The target is a DUF4286 family protein from Cyclonatronum: MHLYVVSIHIQKAAESRWVAWMTETHIPEVLDTGLFHGCRMFRSELQHREGYTTYRMHYTLKSRQAFDTYEKVFAPALRNSAPPEFTGRFTAERDLLEMVEE

The starting binder is a nanobody, numbered sequentially along its chain: QVQLQESGGGLVQPGGSLRLSCAASGRTSDIRRLSWFRQAPGKEREFVAVARLRFGRAFYADSVQGRFTVSRDDAKNTVYLQMNSLKPEDTAVYYCAIQKLGRDFDDYDYWGQGTQVTVSS

The two are predicted to dock like this:
Amino acid sequence: MHLYVVSIHIQKAAESRWVAWMTETHIPEVLDTGLFHGCRMFRSELQHREGYTTYRMHYTLKSRQAFDTYEKVFAPALRNSAPPEFTGRFTAERDLLEMVEE
Amino acid sequence: QVQLQESGGGLVQPGGSLRLSCAASGRTSDIRRLSWFRQAPGKEREFVAVARLRFGRAFYADSVQGRFTVSRDDAKNTVYLQMNSLKPEDTAVYYCAIQKLGRDFDDYDYWGQGTQVTVSS
């Protein structure tokens, strides 16, 4: 099983509008690719940046190949899809995790 | 329940353009995605583009990015693939296919019969 993790550091001043956009538009759009089983969205309690809130989206992939298809076909457009009001207001880090039997 | 008919294929010189059509008829209210695929002789079927009807956004394979454009006419239940700057490697039978909501990326419910595109000097 593979987990696609997207970590976002969003300015507190834009946080509420960004969360609404994420939950109402962006996450559903990512899921509509048909490459993921679902997404869980978390707010970090231990990672702190002055003036920012950190969110982590956990997208469960349907397969390892689904990630390759996502990166090749969908990710360029979806990563650039944020409304202009958020330009310069967040940063992103991404990781792909394989489940270890423990 | 849904019938798909592609048209607009033909013979064209390198650098030329073609516009393919995919007309949908029957019970079309459930359609969430319409995709274009192509298959050249001796090769596996290859993804070309997808139109996301719910979100109005289209996505393209790297090999056609910037050259091909998807558009649609809702009144006619028709989706188009505008193909510009055609190359010999674009030679293939082009298929449209549709998915209902909740399907895997590779799991298509209905397929058209295909239209031949040949790019030759």

All structures and outcomes described here are computed predictions, not laboratory measurements.

## Variant 1

What happens when the binder receives Phe55→Lys, Arg57→Tyr and Phe59→Tyr, all in CDR2?

The combination is predicted to be deleterious, so the starting design remains the parent. Neither has a reliable binding pose, leaving no contacts to explain the difference.

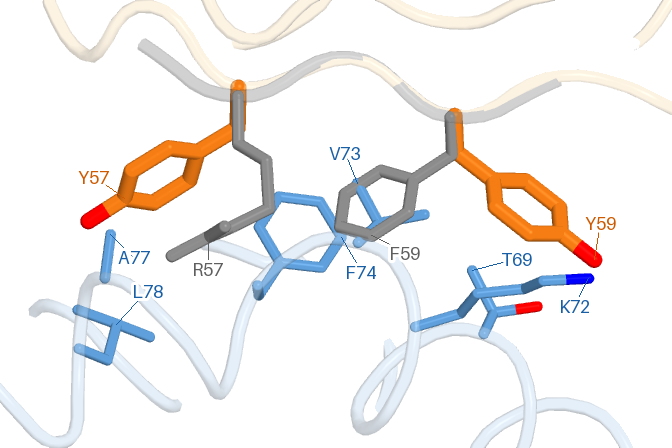
Phe59→Tyr and Arg57→Tyr near target Val73, Phe74 and Leu78, with the parent overlaid on the variant's pose, old side chains gray, new ones orange and target residues blue. Here and below, any dashes link polar atoms that lie close in one sampled model; the description keeps to bonds found in a majority of the models.

## Variant 2

How does the binder fare with one mutation per CDR: Arg33→Tyr, Arg57→Tyr and Phe105→Leu?

Predicted affinity is lower, and the parent stays. Two charges give way to aromatic rings and a CDR3 ring is removed, but the placement is too uncertain to say which matters.

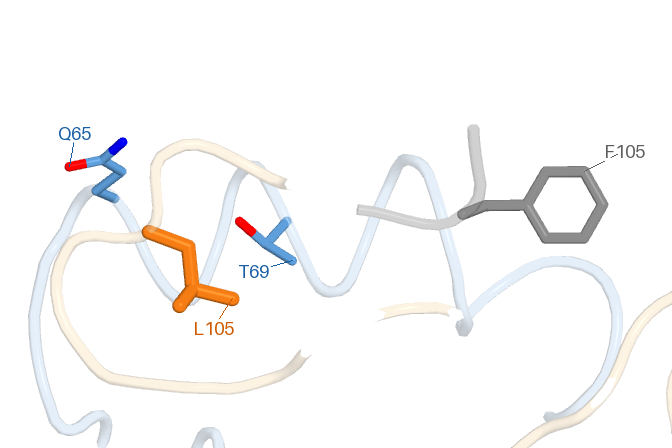
Phe105→Leu near target Gln65 and Thr69, with the parent overlaid.

## Variant 3

What do Arg52→Tyr and Arg57→Gly do in CDR2?

They are predicted to be deleterious and are dropped. The loop loses two positive charges and gains a flexible glycine, yet there is still no dependable pose to interpret.

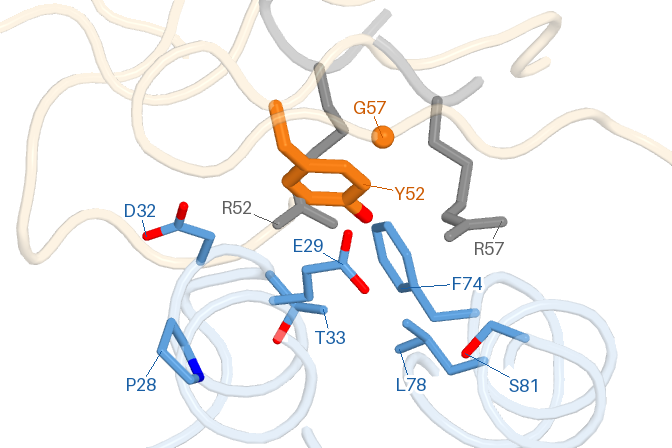
Arg52→Tyr and Arg57→Gly near target Glu29, Asp32 and Phe74.

## Variant 4

What follows from Arg32→Ser in CDR1 with Leu101→Glu in CDR3?

Predicted affinity is higher, and this variant becomes the parent. A credible pose now emerges, although the binder's Ser32 only grazes target Asp32 and its Glu101 makes no lasting contact. The benefit may be indirect, perhaps through loop shape, and cannot be assigned to either mutation.

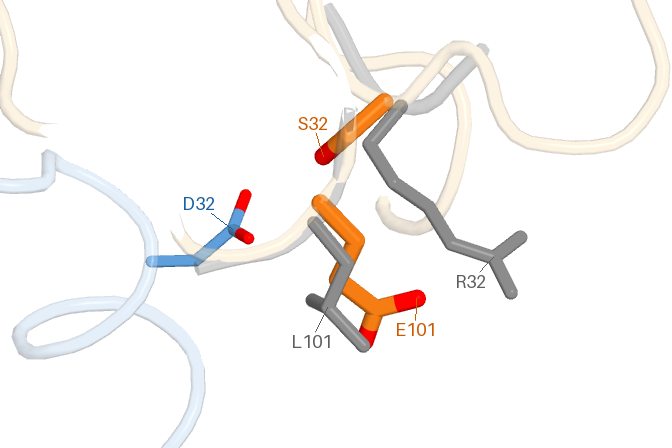
Arg32→Ser and Leu101→Glu, shown with target Asp32.

## Variant 5

What is the effect of Arg52→Lys and Phe59→Ile in CDR2?

The pair is predicted to be strongly deleterious and is not kept. In the parent, Arg52 forms a salt bridge with target Asp32 and a hydrogen bond to the backbone of target Glu29. The binder's Phe59 rests on a hydrophobic helical patch of the target: Val73, Phe74, Ala77 and Leu78.

The variant has no reliable pose. Lysine keeps the charge but changes the hydrogen-bond geometry, while isoleucine may cover less of the patch than a ring does.

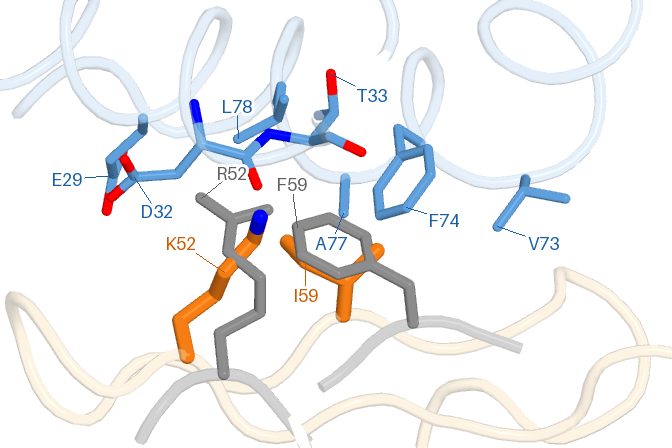
Phe59→Ile and Arg52→Lys near target Glu29, Asp32, Val73 and Phe74.

## Variant 6

What if CDR2 takes two leucines, Arg52→Leu and Arg54→Leu?

Predicted affinity is much higher, making this the new parent. The binder's Leu52 gives up arginine's bonds to target Glu29 and Asp32 and lies against target Thr33. Position 54 has no stable contact before or after. The binder's Arg33 also loses a salt bridge with target Asp32 and gains packing on Thr33.

Those salt bridges are evidently dispensable. A compact nonpolar residue may fit more easily at position 52, though the two mutations are not tested separately.

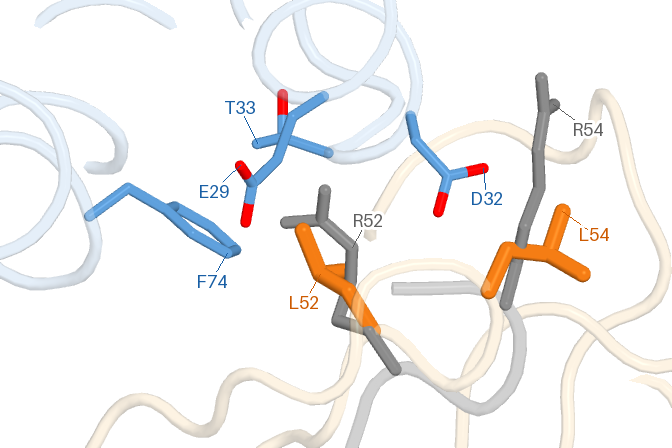
Arg52→Leu and Arg54→Leu near target Glu29, Asp32, Thr33 and Phe74.

## Variant 7

How do Leu52→Tyr and Phe59→Val in CDR2 combine with Phe105→Met in CDR3?

They are predicted to be highly deleterious, and the parent stands. Its Phe105 packs against target Leu35, Thr69 and Phe74, while making a backbone-to-backbone hydrogen bond with Gly34 in a target loop.

That arrangement is no longer modelled with confidence. Methionine and valine remove two rings from hydrophobic surfaces, and tyrosine may crowd target Thr33; any of these could contribute.

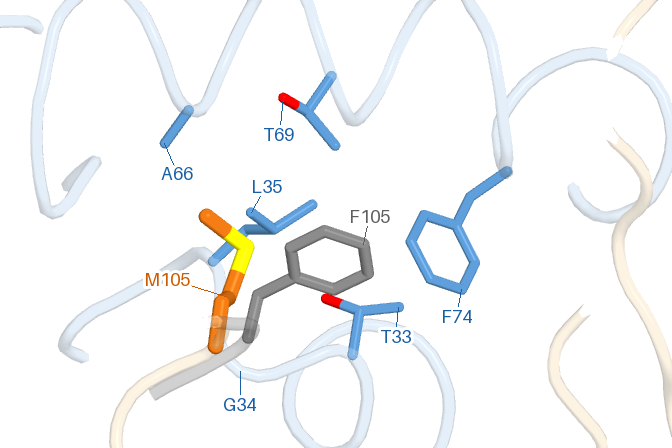
Phe105→Met overlaid on the parent's pose, near target Gly34, Leu35, Thr69 and Phe74.

## Variant 8

What comes of Arg33→Thr in CDR1 and Phe55→Gln in CDR2?

Predicted affinity is far lower, so both are discarded. The parent's Arg33 hydrogen-bonds to the backbone of target Asp32 and leans on Thr33, while its Phe55 lies across target Pro28, Glu29 and Asp32.

No trustworthy pose remains. Threonine is probably too short for that hydrogen bond, and glutamine lacks a broad face to lay against the helix.

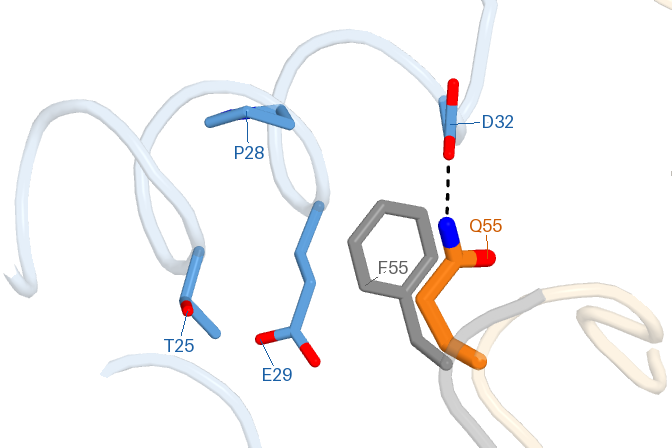
Phe55→Gln near target Thr25, Pro28, Glu29 and Asp32.

## Variant 9

What results from Ile31→Val in CDR1 with Leu54→Phe and Arg57→Ser in CDR2?

The set is predicted to be beneficial and is carried forward as the parent. Binder positions 31 and 54 have no persistent target contact in either form. Ser57 hydrogen-bonds to target Glu29, replacing arginine's salt bridge and packing there, and the binder's Leu52 eases away from target Thr33.

Serine may satisfy the carboxylate without the cost of ordering a long side chain, but the contacts alone do not show which mutation helps.

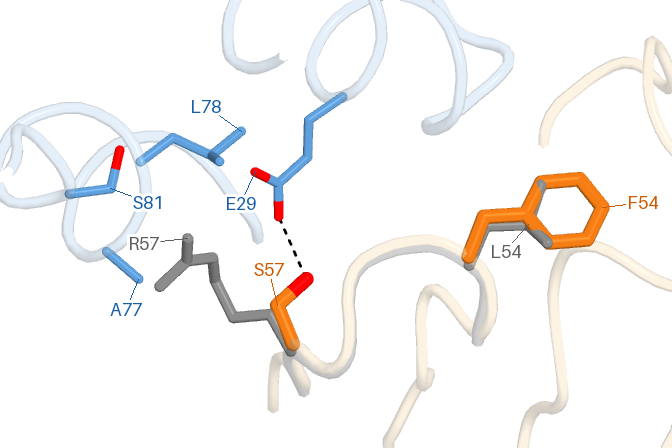
Arg57→Ser and Leu54→Phe, shown with target Glu29, Ala77 and Leu78.

## Variant 10

Where do Leu52→Pro in CDR2 and Phe105→Trp in CDR3 lead?

They lead to much lower predicted affinity, and neither is retained. The parent's Leu52 only brushes the target, whereas its Phe105 sits among target Leu35, Thr69 and Phe74. The pose becomes uncertain, possibly because proline distorts CDR2 or because tryptophan is too large for that site.

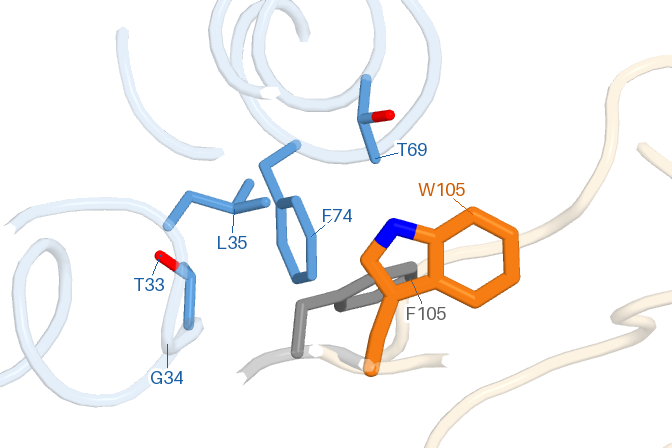
Phe105→Trp overlaid on the parent's pose, near target Leu35, Thr69 and Phe74.

## Variant 11

How does CDR2 respond to Phe55→Lys and Phe59→Arg?

The change is predicted to be severely deleterious, leaving the parent in place. Both of its rings pack on target helices, and the variant has no convincing pose. Lysine might seem suited to the acidic target residues Glu29 and Asp32, but it gives up the flat surface over Pro28. Arginine would bring a charge to the nonpolar patch around target Phe74.

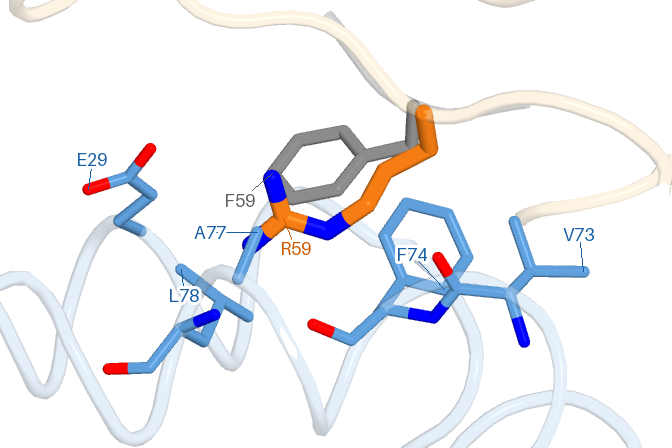
Phe59→Arg overlaid on the parent's pose, near target Val73, Phe74, Ala77 and Leu78.

## Variant 12

What about Leu52→Arg in CDR2 together with Asp104→Tyr in CDR3?

Predicted affinity is sharply lower, and the pair is set aside. The parent's Asp104 forms a salt bridge with Lys62 in a target loop, which uncharged tyrosine cannot do. Arginine also restores bulk where leucine makes only light contact. An earlier parent holds its pose with Arg52 and this variant does not, which casts some suspicion on the lost aspartate.

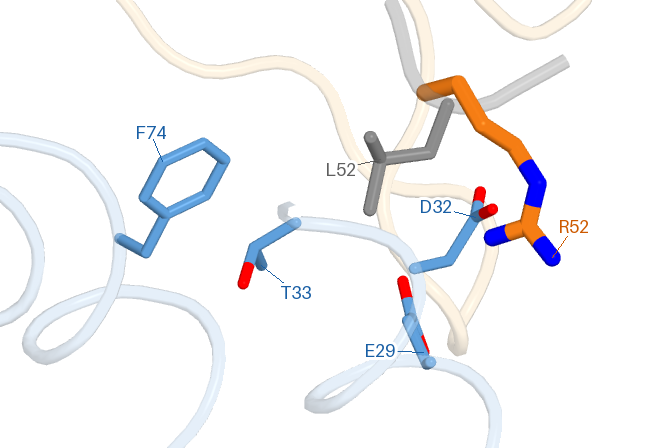
Leu52→Arg overlaid on the parent's pose, near target Glu29, Asp32 and Thr33.

## Variant 13

What do Arg33→Glu in CDR1 and Arg103→Leu in CDR3 bring?

They are predicted to be strongly deleterious, so the parent is unchanged. Glutamate cannot donate arginine's hydrogen bond to the backbone of target Asp32, and it may be repelled by that residue's charge. The parent's Arg103 merely skims target Gly34 and Lys62, making position 33 the likelier, though unproven, reason the pose is lost.

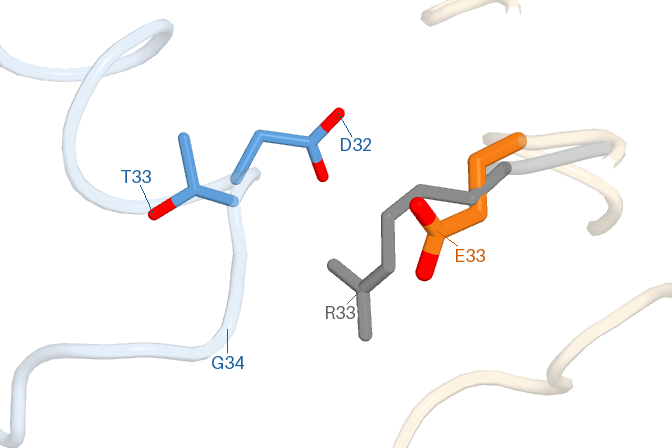
Arg33→Glu overlaid on the parent's pose, near target Asp32, Thr33 and Gly34.

## Variant 14

What happens with two arginines in CDR2, Phe55→Arg and Ser57→Arg?

Predicted affinity is far lower, and the parent is kept. Here a pose survives. The binder's Arg55 hydrogen-bonds to target Thr25, abandoning the ring's packing on Pro28, Glu29 and Asp32. Its Arg57 forms a salt bridge with target Glu29 and a hydrogen bond to the backbone of Ala77.

The binder's Leu52 packs more closely, but its Arg33, Phe59 and Asp104 lose packing on target Thr33, Val73 and Lys62, respectively. The new polar bonds apparently do not repay these losses.

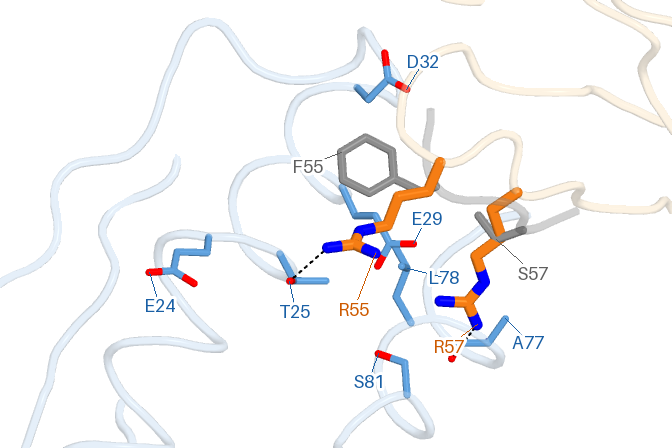
Phe55→Arg and Ser57→Arg near target Thr25, Glu29, Asp32 and Ala77.

## Variant 15

How do Ser32→Tyr in CDR1 and Leu52→Tyr and Ser57→Asp in CDR2 turn out?

The trio is predicted to be highly deleterious and is rejected, with no clear pose. The tyrosines replace smaller residues that lightly contact the target near Asp32, so crowding is plausible. Aspartate would also face target Glu29 with a like charge, where serine offers a hydrogen bond.

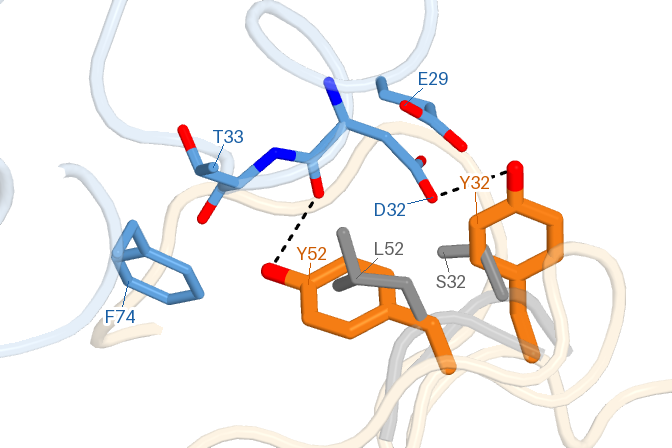
Leu52→Tyr and Ser32→Tyr near target Glu29, Asp32 and Thr33.

## Variant 16

What is the result of Phe59→Val in CDR2 with Phe105→His in CDR3?

Predicted affinity is much lower, and the parent carries on. Both of its phenylalanines pack against target Phe74, and without them the placement is unreliable. Valine probably covers too little of the helix, while histidine is a smaller, more polar partner for target Leu35 and Phe74.

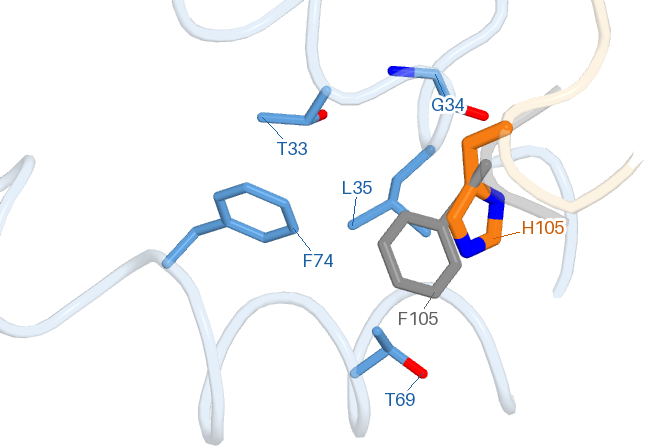
Phe105→His overlaid on the parent's pose, near target Leu35, Thr69 and Phe74.

## Variant 17

How does the binder respond to Leu52→Arg and Phe55→Ala in CDR2 plus Asp104→Arg in CDR3?

These mutations are predicted to be severely deleterious and are not adopted. The pose is again in doubt. Alanine removes the ring over target Pro28, Arg104 would turn the attraction to target Lys62 into repulsion, and Arg52 replaces a lightly contacting leucine with a long charged chain. Their shares cannot be separated.

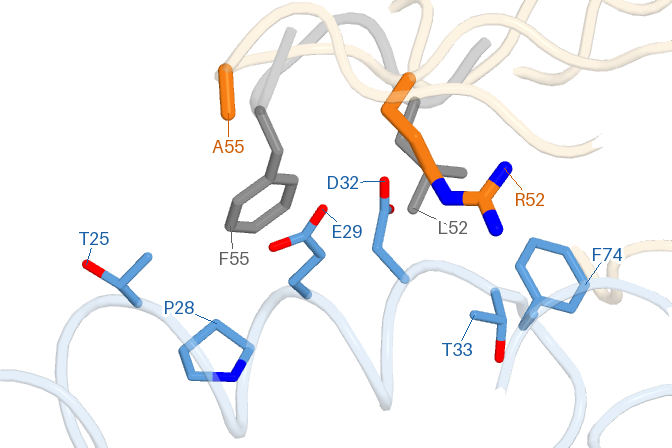
Leu52→Arg and Phe55→Ala overlaid on the parent's pose, near target Pro28, Glu29 and Asp32.

## Which design comes out best?

Variant 9 does, with a confidently modelled interface and far higher predicted affinity than the start. It carries Ile31→Val, Arg32→Ser, Arg52→Leu, Arg54→Phe, Arg57→Ser and Leu101→Glu.

Its sequence is: QVQLQESGGGLVQPGGSLRLSCAASGRTSDVSRLSWFRQAPGKEREFVAVALLFFGSAFYADSVQGRFTVSRDDAKNTVYLQMNSLKPEDTAVYYCAIQKEGRDFDDYDYWGQGTQVTVSS

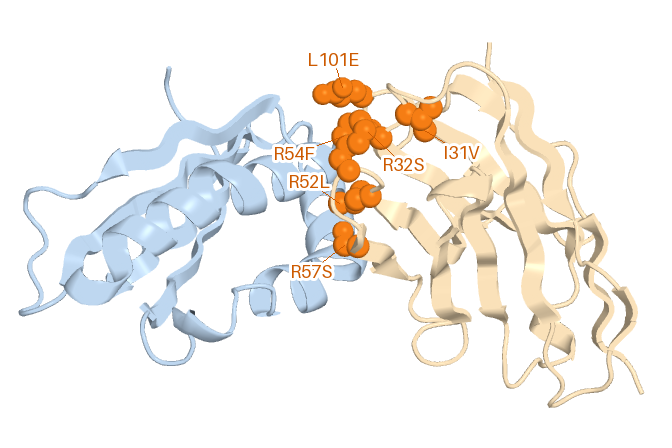
The final complex, with the target pale blue, the binder pale orange and side chains that differ from the start as orange spheres.

## What does this target want from a binder?

The predictions favor three binder phenylalanines. Phe59 covers target Val73, Phe74, Ala77 and Leu78; Phe105 meets target Leu35, Thr69 and Phe74 and bonds to the Gly34 backbone; and Phe55 lies over target Pro28, Glu29 and Asp32. The binder's Val50 adds packing on target Phe74, and its framework residues Phe47 and Asp62 touch target Val73 and Lys72, respectively.

Around these rings, the predictions favor a few specific polar partners: binder Arg33 for the backbone of target Asp32, a small hydrogen-bond donor at position 57 for target Glu29, and an acid at position 104 for target Lys62. Leucine at binder position 52 and serine at 32 appear to suit places with little room.

The changes to avoid are replacing the three rings, putting tyrosine or proline at binder position 52, reversing the charges at 33 or 104, and adding arginines simply because the target surface is acidic. Every variant combines mutations, so each of these preferences is an inference.